# Substitutions in a nanobody against a Streptomyces RICIN domain-containing protein

The site on this RICIN domain-containing protein, from an unclassified Streptomyces, mixes aromatic and small nonpolar side chains with polar strands and an acidic loop. A binder must cover the nonpolar surface while compensating the polar groups for any water it displaces. All structures and outcomes here come from a structural model and are plausible predictions that no experiment has checked.

Target sequence: MAGSPPDGVYLVRNDASGLYMELADANLGPNVPIVGAIASKLAGQQWEVTAFHDDDPTEAGDDNAYTIKSKVGDVYVGERASRRIPPRLGSRATPTAWIIEYVDEGTVRVRSPRSGDVFDLSGGDDGPEILLVEWNGRATQRWILEAV

Starting nanobody (VHH): QVQLVESGGGLVQAGGSLRLSCAASGNISSKIRMGWYRQTPGSQRELVATIGGRNLDDAGNTNYVDSVKGRFTISGDNAKNTVYLQMSSLKPEDTAVYYCNLDKYDYSSGDVYNYWGQGTQVTVSS

Computed backbone of the complex, before any changes:
Amino acid sequence: MAGSPPDGVYLVRNDASGLYMELADANLGPNVPIVGAIASKLAGQQWEVTAFHDDDPTEAGDDNAYTIKSKVGDVYVGERASRRIPPRLGSRATPTAWIIEYVDEGTVRVRSPRSGDVFDLSGGDDGPEILLVEWNGRATQRWILEAV
Amino acid sequence: QVQLVESGGGLVQAGGSLRLSCAASGNISSKIRMGWYRQTPGSQRELVATIGGRNLDDAGNTNYVDSVKGRFTISGDNAKNTVYLQMSSLKPEDTAVYYCNLDKYDYSSGDVYNYWGQGTQVTVSS
């Protein structure tokens, strides 16, 4: 099945901006922003992407759920505890599930199984936080997984 | 409810080997991942090895912390919902409490449930 990335450690690059998903300041606290940043390739930009696997694969492929864990330490990409709209990504001490699926050759979207919203890095302003917003197909919502 | 039972810890001399086992029981019909973590007093719990992917007994879906690569091997038995950690060429710095971990993904809610064993002590003497 060619529709799912293999488990591994990745740099996660936004297709629109070329910025990389980063745990802000390599901070292991809860609710730390997950941001887009210029490539450093340090642990704060390295992510363990690991699927929950079924024992009964299908020919059509399926929505594999993954967790995304920082290589800095024992924190996961989740939704920040916040009243802001749209919601923002942040660090969590417990794992959060994400659906990772190819949307064209070489790029993926990352989708919440809970809301259907996707990771979006609109960029441009001083607040480079990754948001959860409705899928619109733009490059700000497309990501390239670069194996480390 | 999921319960995890670790076994196989103990005292061993440097250079020796141990095999840890973790058997999972209870409601495990959902997607799962299993792994081993270790902890010394005063430190954060450290990932040692995980096994995930389509099949718990698929060696291609393993991850290891750098300090144990080439020395430790994680494997699984899907039929028994059991994972093993074969520990070889043990060093005093491997001394820790080793915890079994299971993450369970619930399709209906989209939530992950996280379970831990009680831990098993591994002591490596020089």
């Amino acid at each position: 099945m060619a529709g799912s990335p293999p488990d591994g450690v990745y740099l996660v690059r936004n297709d629109a901006s070329g910025l990389y998903m980063e745990l802000a300041d390599a901070n292991l606290g809860p609710n730390v922003p997950i941001v887009g940043a210029i490539a450093s390739k340090l642990a704060g930009q390295q992510w363990e992407v690991t699927a929950f696997h079924d024992d009964d694969p299908t020919e059509a492929g399926d929505d594999n759920a993954y967790t995304i864990k920082s290589k800095v330490g024992d924190v996961y990409v989740g939704e920040r505890a916040s009243r802001r709209i749209p919601p923002r990504l942040g660090s969590r001490a417990t794992p959060t599930a994400w659906i990772i699926e190819y949307v064209d050759e070489g790029t993926v979207r990352v989708r919440s199984p809970r809301s259907g919203d996707v990771f979006d890095l609109s960029g441009g302003d001083d607040g480079p936080e990754i948001l959860l917003v409705e899928w619109n197909g733009r490059a700000t919502q497309r990501w390239i997984l670069e194996a480390v | 409810q999921v319960q995890l039972v670790e076994s196989g810890g103990g005292l061993v001399q440097a250079g020796g080997s141990l095999r840890l086992s973790c058997a999972a029981s209870g409601n495990i019909s959902s997607k799962i991942r299993m792994g081993w973590y270790r902890q010394t007093p005063g430190s954060q719990r450290e990932l040692v090895a995980t096994i995930g992917g389509r099949n718990l007994d698929d060696a291609g879906n393993t991850n290891y912390v750098d300090s144990v690569k080439g020395r430790f091997t994680i494997s699984g038995d899907n039929a028994k919902n059991t994972v093993y950690l074969q520990m070889s060429s043990l060093k005093p710095e491997d001394t820790a409490v080793y915890y079994c971990n299971l993450d369970k993904y619930d399709y209906s809610s989209g939530d992950v449930y996280n379970y831990w064993g009680q831990g098993t002590q591994v002591t490596v003497s020089s």

Numbering is sequential along each chain and follows no antibody scheme. Residues belong to the binder unless marked as the target's. Each variant is built on and compared with the incumbent, the best design so far.

## Variant 1: K31->I, D103->L, S109->T, V112->T

In CDR1, K31 lies against target F52 and H53 and forms a salt bridge with target D54. In CDR3, D103 contacts target F52, S109 grazes target R114, and V112 covers target F52, P95 and A97.

The combination is predicted to be strongly deleterious. It yields no reliable binding pose, and the removal of the salt bridge is one possible cause.

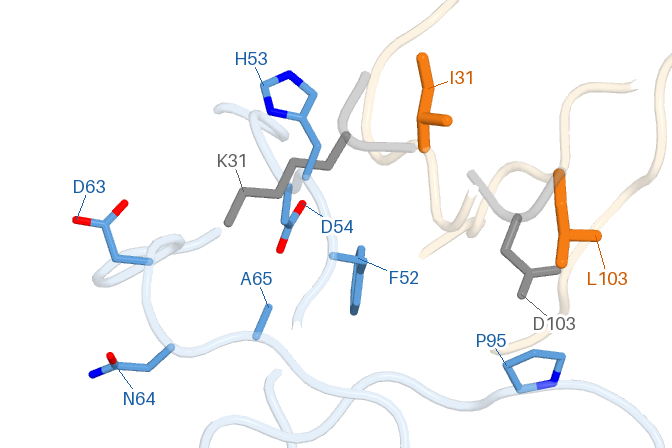
K31->I and D103->L near target F52, D54 and P95, with old side chains gray, new ones orange and target residues blue. Here and below, any dashes link polar atoms that lie close in one sampled model; the description keeps to bonds found in a majority of the models.

## Variant 2: R33->Y, G53->D, N55->R

R33 in CDR1 rests on target F52 and hydrogen-bonds to target T67 and the target T50 backbone. In CDR2, G53 brushes target H53, while N55 has no stable contact.

The calculation strongly disfavors this variant and cannot place it with confidence. Tyrosine may fail to reproduce the arginine's hydrogen bonds, and aspartate brings negative charge toward the acidic loop.

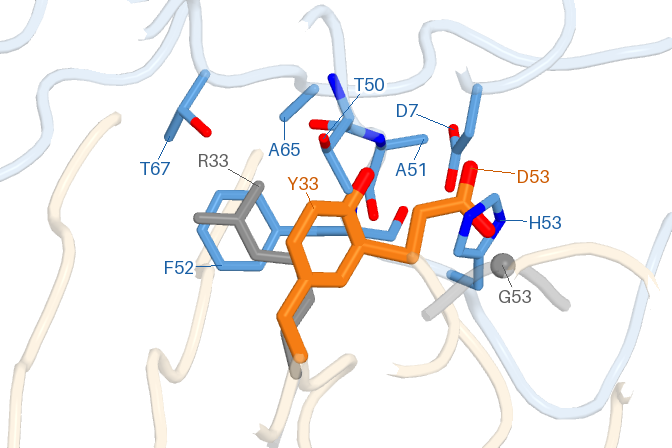
R33->Y and G53->D, overlaid on the incumbent's pose near target T50, H53 and T67.

## Variant 3: R33->H, N55->H, Y107->A

R33 bonds to target T50 and T67, N55 lacks a steady partner, and Y107 in CDR3 hydrogen-bonds to target D54.

This variant is a much better predicted binder and becomes the incumbent. H33 keeps the arginine's contacts and adds a hydrogen bond to the target A51 backbone. H55 only grazes target D55, and A107 makes no lasting contact. Elsewhere, I32 gains a backbone-to-backbone hydrogen bond with target H53, while framework Y37 gains a hydrogen bond to target E48 and packing against target K69. The compact histidine may let CDR1 settle closer to the target strand, although no substitution is tested alone.

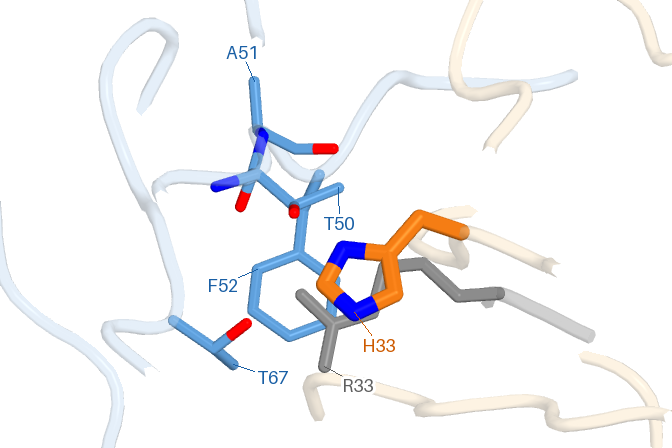
R33->H beside target T50, A51, F52 and T67.

## Variant 4: S30->N, K31->I, H33->R, D103->L

S30 in CDR1 lightly touches target H53 and D55, and K31 now meets target D54 and bonds to the target D62 backbone. H33 bonds to target T50, A51 and T67, and D103 contacts target F52.

The result is a far poorer predicted binder, with no dependable pose. Restoring arginine may undo the fit against the strand, and isoleucine cannot replace the lysine's side-chain hydrogen bond.

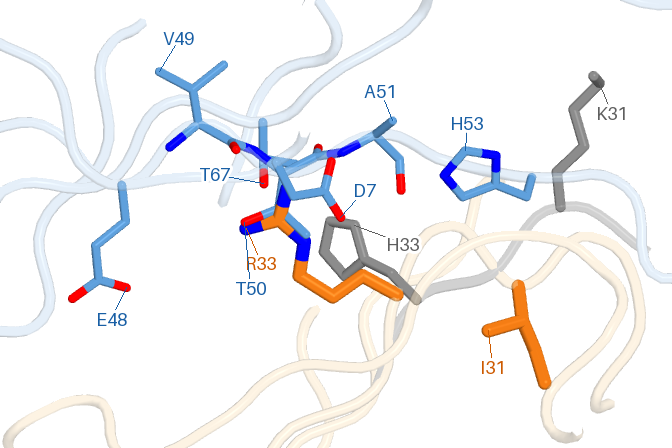
H33->R and K31->I, overlaid on the incumbent's pose near target T50, A51, H53 and T67.

## Variant 5: S29->K, S30->T, G53->A, Y105->R

S29, S30 and G53 skim the target loop from H53 to D55. Y105 in CDR3 lies across target F52, A65 and A97 and hydrogen-bonds to target D62.

These substitutions are strongly disfavored by the calculation, and the pose is uncertain. Added positive charge is not enough despite the nearby acidic loop, perhaps because arginine fits the nonpolar patch less well than a ring.

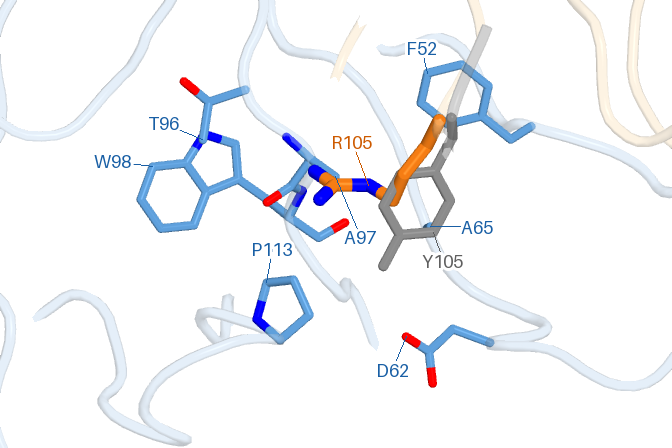
Y105->R, overlaid on the incumbent's pose near target F52, D62, A65 and A97.

## Variant 6: S29->T, R54->L, Y105->F

S29 grazes target D55, and R54 in CDR2 brushes target H53, D54, D55 and P57. Y105 covers the patch around target F52 and bonds to target D62.

The set is predicted to be highly deleterious, leaving no trustworthy pose. Phenylalanine preserves the ring, so the missing hydroxyl or the loss of positive charge beside the acidic loop may be responsible.

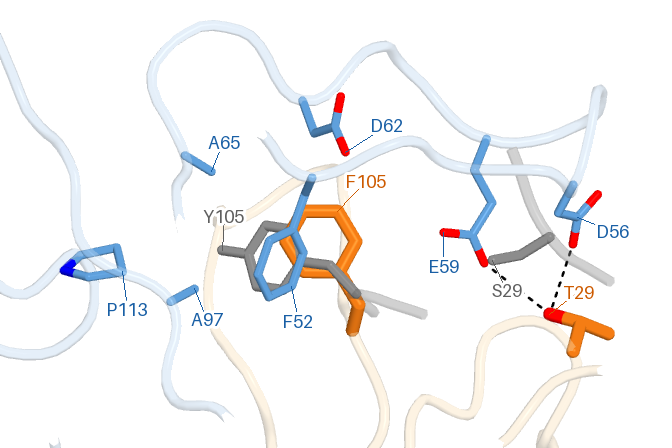
Y105->F and S29->T with target F52, D56, D62 and A97.

## Variant 7: K31->N, I32->L, Y105->E

K31 contacts target D54 and D62, I32 pairs its backbone with that of target H53, and Y105 sits on target F52, A65 and A97.

This is a much poorer predicted binder whose contacts cannot be assigned. Removing a lysine and adding a glutamate probably worsens the charge match, and the aromatic ring is lost as well.

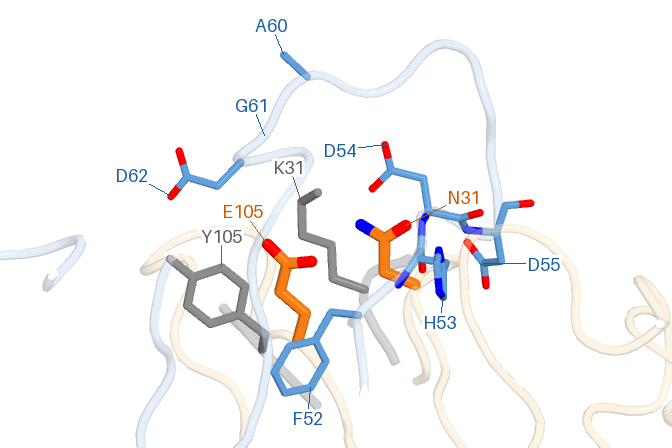
Y105->E and K31->N, overlaid on the incumbent's pose near target F52, D54 and D62.

## Variant 8: S30->R, R54->V, K104->Y, Y105->G

S30 and R54 lightly touch the acidic loop. In CDR3, K104 grazes target F52, while Y105 packs against target F52, A65 and A97.

The calculation disfavors the variant by a wide margin and finds no convincing pose. Glycine likely leaves the nonpolar patch uncovered and makes CDR3 more flexible.

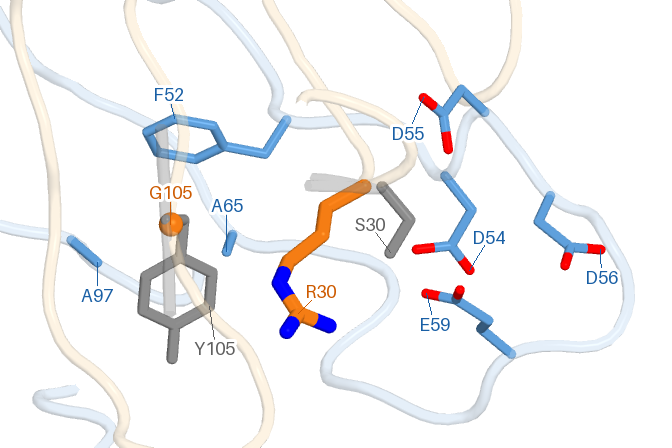
Y105->G and S30->R, overlaid on the incumbent's pose near target F52, D55, A65 and A97.

## Variant 9: S30->G, H55->N, D103->V, A107->V

S30 brushes target H53 and D55, and H55 also grazes target D55. D103 lies against target F52, and A107 has no steady partner.

The combination is predicted to be beneficial and is carried forward as the incumbent. V103 contacts target P95 as well as F52, G30 keeps the serine's light contacts, and neither N55 nor V107 engages the target steadily. H33 loses its bonds to the target backbone and its packing on target T67, but keeps the hydrogen bond to that threonine. Replacing a carboxylate with a nonpolar group beside two rings plausibly outweighs these losses, though the other substitutions may contribute.

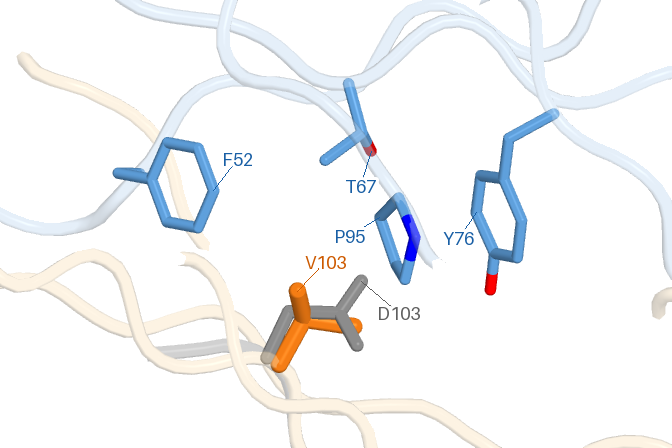
D103->V among target F52, T67, Y76 and P95.

## Variant 10: L56->Y, Y105->V, D111->E

L56 in CDR2 rests on target H53, and Y105 covers target F52, A65 and A97. D111 in CDR3 forms a salt bridge with target R114.

The variant is a far poorer predicted binder and has no well-defined pose. Valine may be too short to span the patch, while the larger tyrosine and glutamate may misalign their contacts.

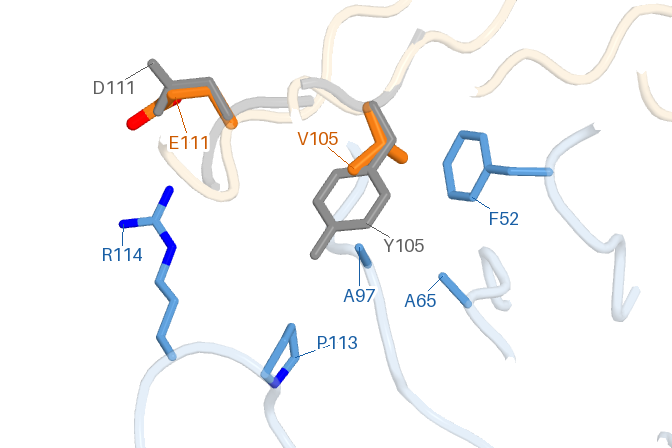
Y105->V and D111->E, overlaid on the incumbent's pose near target F52, A97 and R114.

## Variant 11: R54->K, L56->N, V107->E

R54 now lies against target D63 and L56 against target H53, whereas V107 makes no stable contact.

A strongly deleterious effect is predicted, with no reliable pose to explain it. Asparagine may give up the leucine's packing, and glutamate may be repelled by the acidic loop.

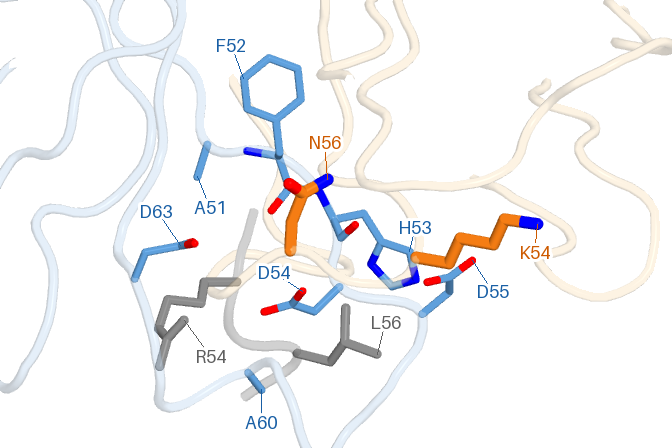
R54->K and L56->N, overlaid on the incumbent's pose near target H53, D54 and D63.

## Variant 12: I32->L, H33->L, R54->Y

I32 shares a backbone hydrogen bond with target H53. H33 contacts target T50, A51 and F52 and bonds to target T67, and R54 meets target D63.

The calculation heavily disfavors this set, and its placement is uncertain. A leucine side chain cannot hydrogen-bond to target T67, and tyrosine removes a positive charge near target D63; either could matter.

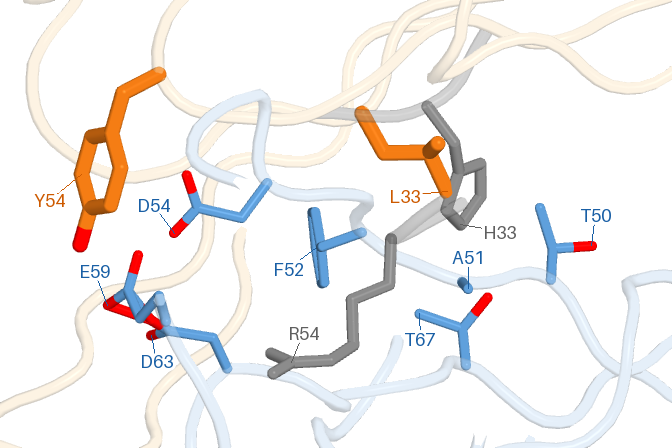
H33->L and R54->Y with target T50, F52, D63 and T67.

## Variant 13: R54->G, L56->I, D111->P

R54 and L56 contact target D63 and H53, respectively, and D111 pairs with target R114.

This variant is a much poorer predicted binder, without a credible pose. Proline cannot form the salt bridge and may distort CDR3, while glycine removes the side chain that reaches target D63.

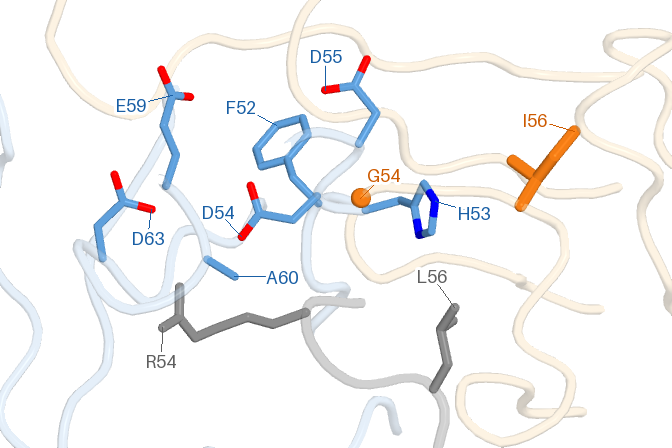
R54->G and L56->I, overlaid on the incumbent's pose near target H53, D54 and D63.

## Variant 14: G53->F, Y105->F, V112->I

G53 makes a backbone-to-backbone hydrogen bond with target A51. Y105 covers target F52, A65 and A97, and V112 covers target P95, T96 and A97.

Together the substitutions are predicted to be strongly deleterious. F105 retains the tyrosine's packing and I112 additionally reaches target F52, but F53 has no steady contact. Framework Q44 gains contact with target G73, and R54 with target D54, while G110 and D111 both lose their bonds to target R114. A bulky residue in place of G53 may shift the binder, sacrificing polar bonds that the extra packing does not repay.

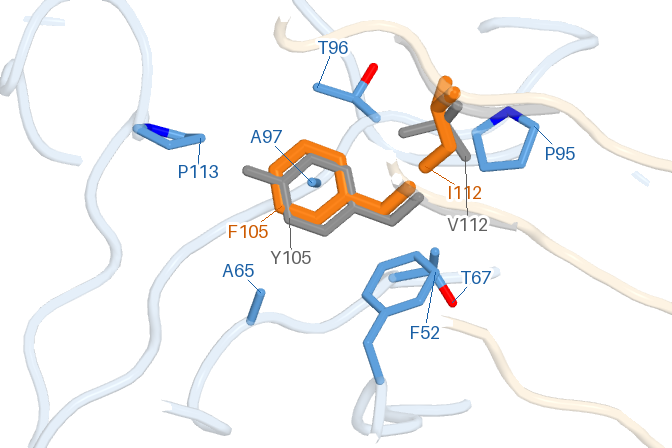
V112->I and Y105->F against target F52, A65, P95 and A97.

## Variant 15: K31->Y, H33->S, L56->Q, G110->E

K31 contacts target F52 and D54 and forms a salt bridge with target D63. H33 lies along target T50 to F52 and bonds to target T67. L56 meets target H53, and the G110 backbone in CDR3 bonds to target R114.

The calculation strongly disfavors the variant and gives no secure pose. Losing both the salt bridge and the histidine's packing is a plausible cause.

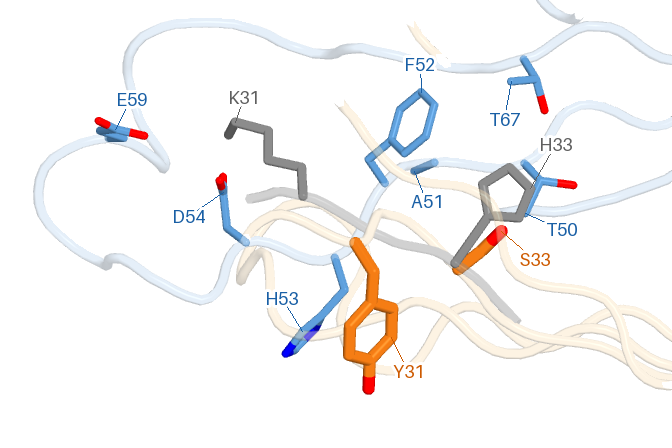
K31->Y and H33->S, overlaid on the incumbent's pose near target T50, F52, D54 and T67.

## Final design: S30->G, R33->H, D103->V, Y107->V

Variant 9 is the best overall. It is a far better predicted binder than the starting nanobody, and its interface is modelled with confidence.

Final sequence: QVQLVESGGGLVQAGGSLRLSCAASGNISGKIHMGWYRQTPGSQRELVATIGGRNLDDAGNTNYVDSVKGRFTISGDNAKNTVYLQMSSLKPEDTAVYYCNLVKYDVSSGDVYNYWGQGTQVTVSS

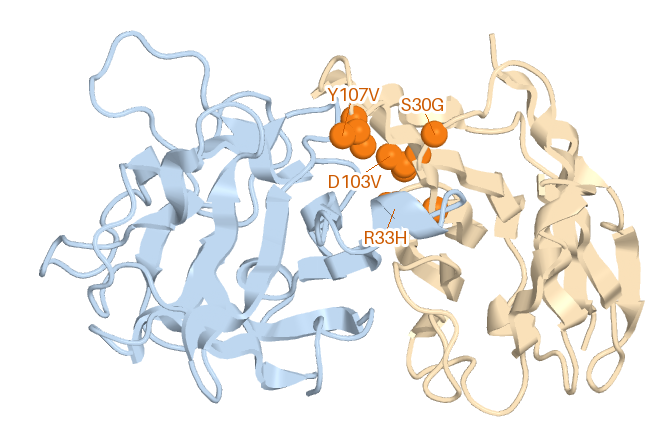
The final complex, with the target pale blue, the binder pale orange and side chains that differ from the start as orange spheres.

The predictions favor nonpolar cover over target F52, A65, P95 and A97, supplied by valines at binder positions 103 and 112 and tyrosine at 105. Along the target strand they favor a compact hydrogen-bonding ring at binder position 33 and glycine at 53, with the I32 and G53 backbones bonded to the target's.

Around this center, the preferred design matches charges: K31 and R54 face the acidic loop, D111 pairs with target R114 alongside the G110 backbone, and framework R45 pairs with target D74. L56 packs against target H53, while Y37 and N114 hydrogen-bond to target E48 and Y76, respectively.

The calculation disfavors every combination that replaces K31, G53, R54, L56, Y105 or D111. Because substitutions always come in groups, each position's role remains an inference. The pattern argues against removing positive charge near the acidic loop, crowding the backbone contacts, or placing charged groups on the nonpolar patch.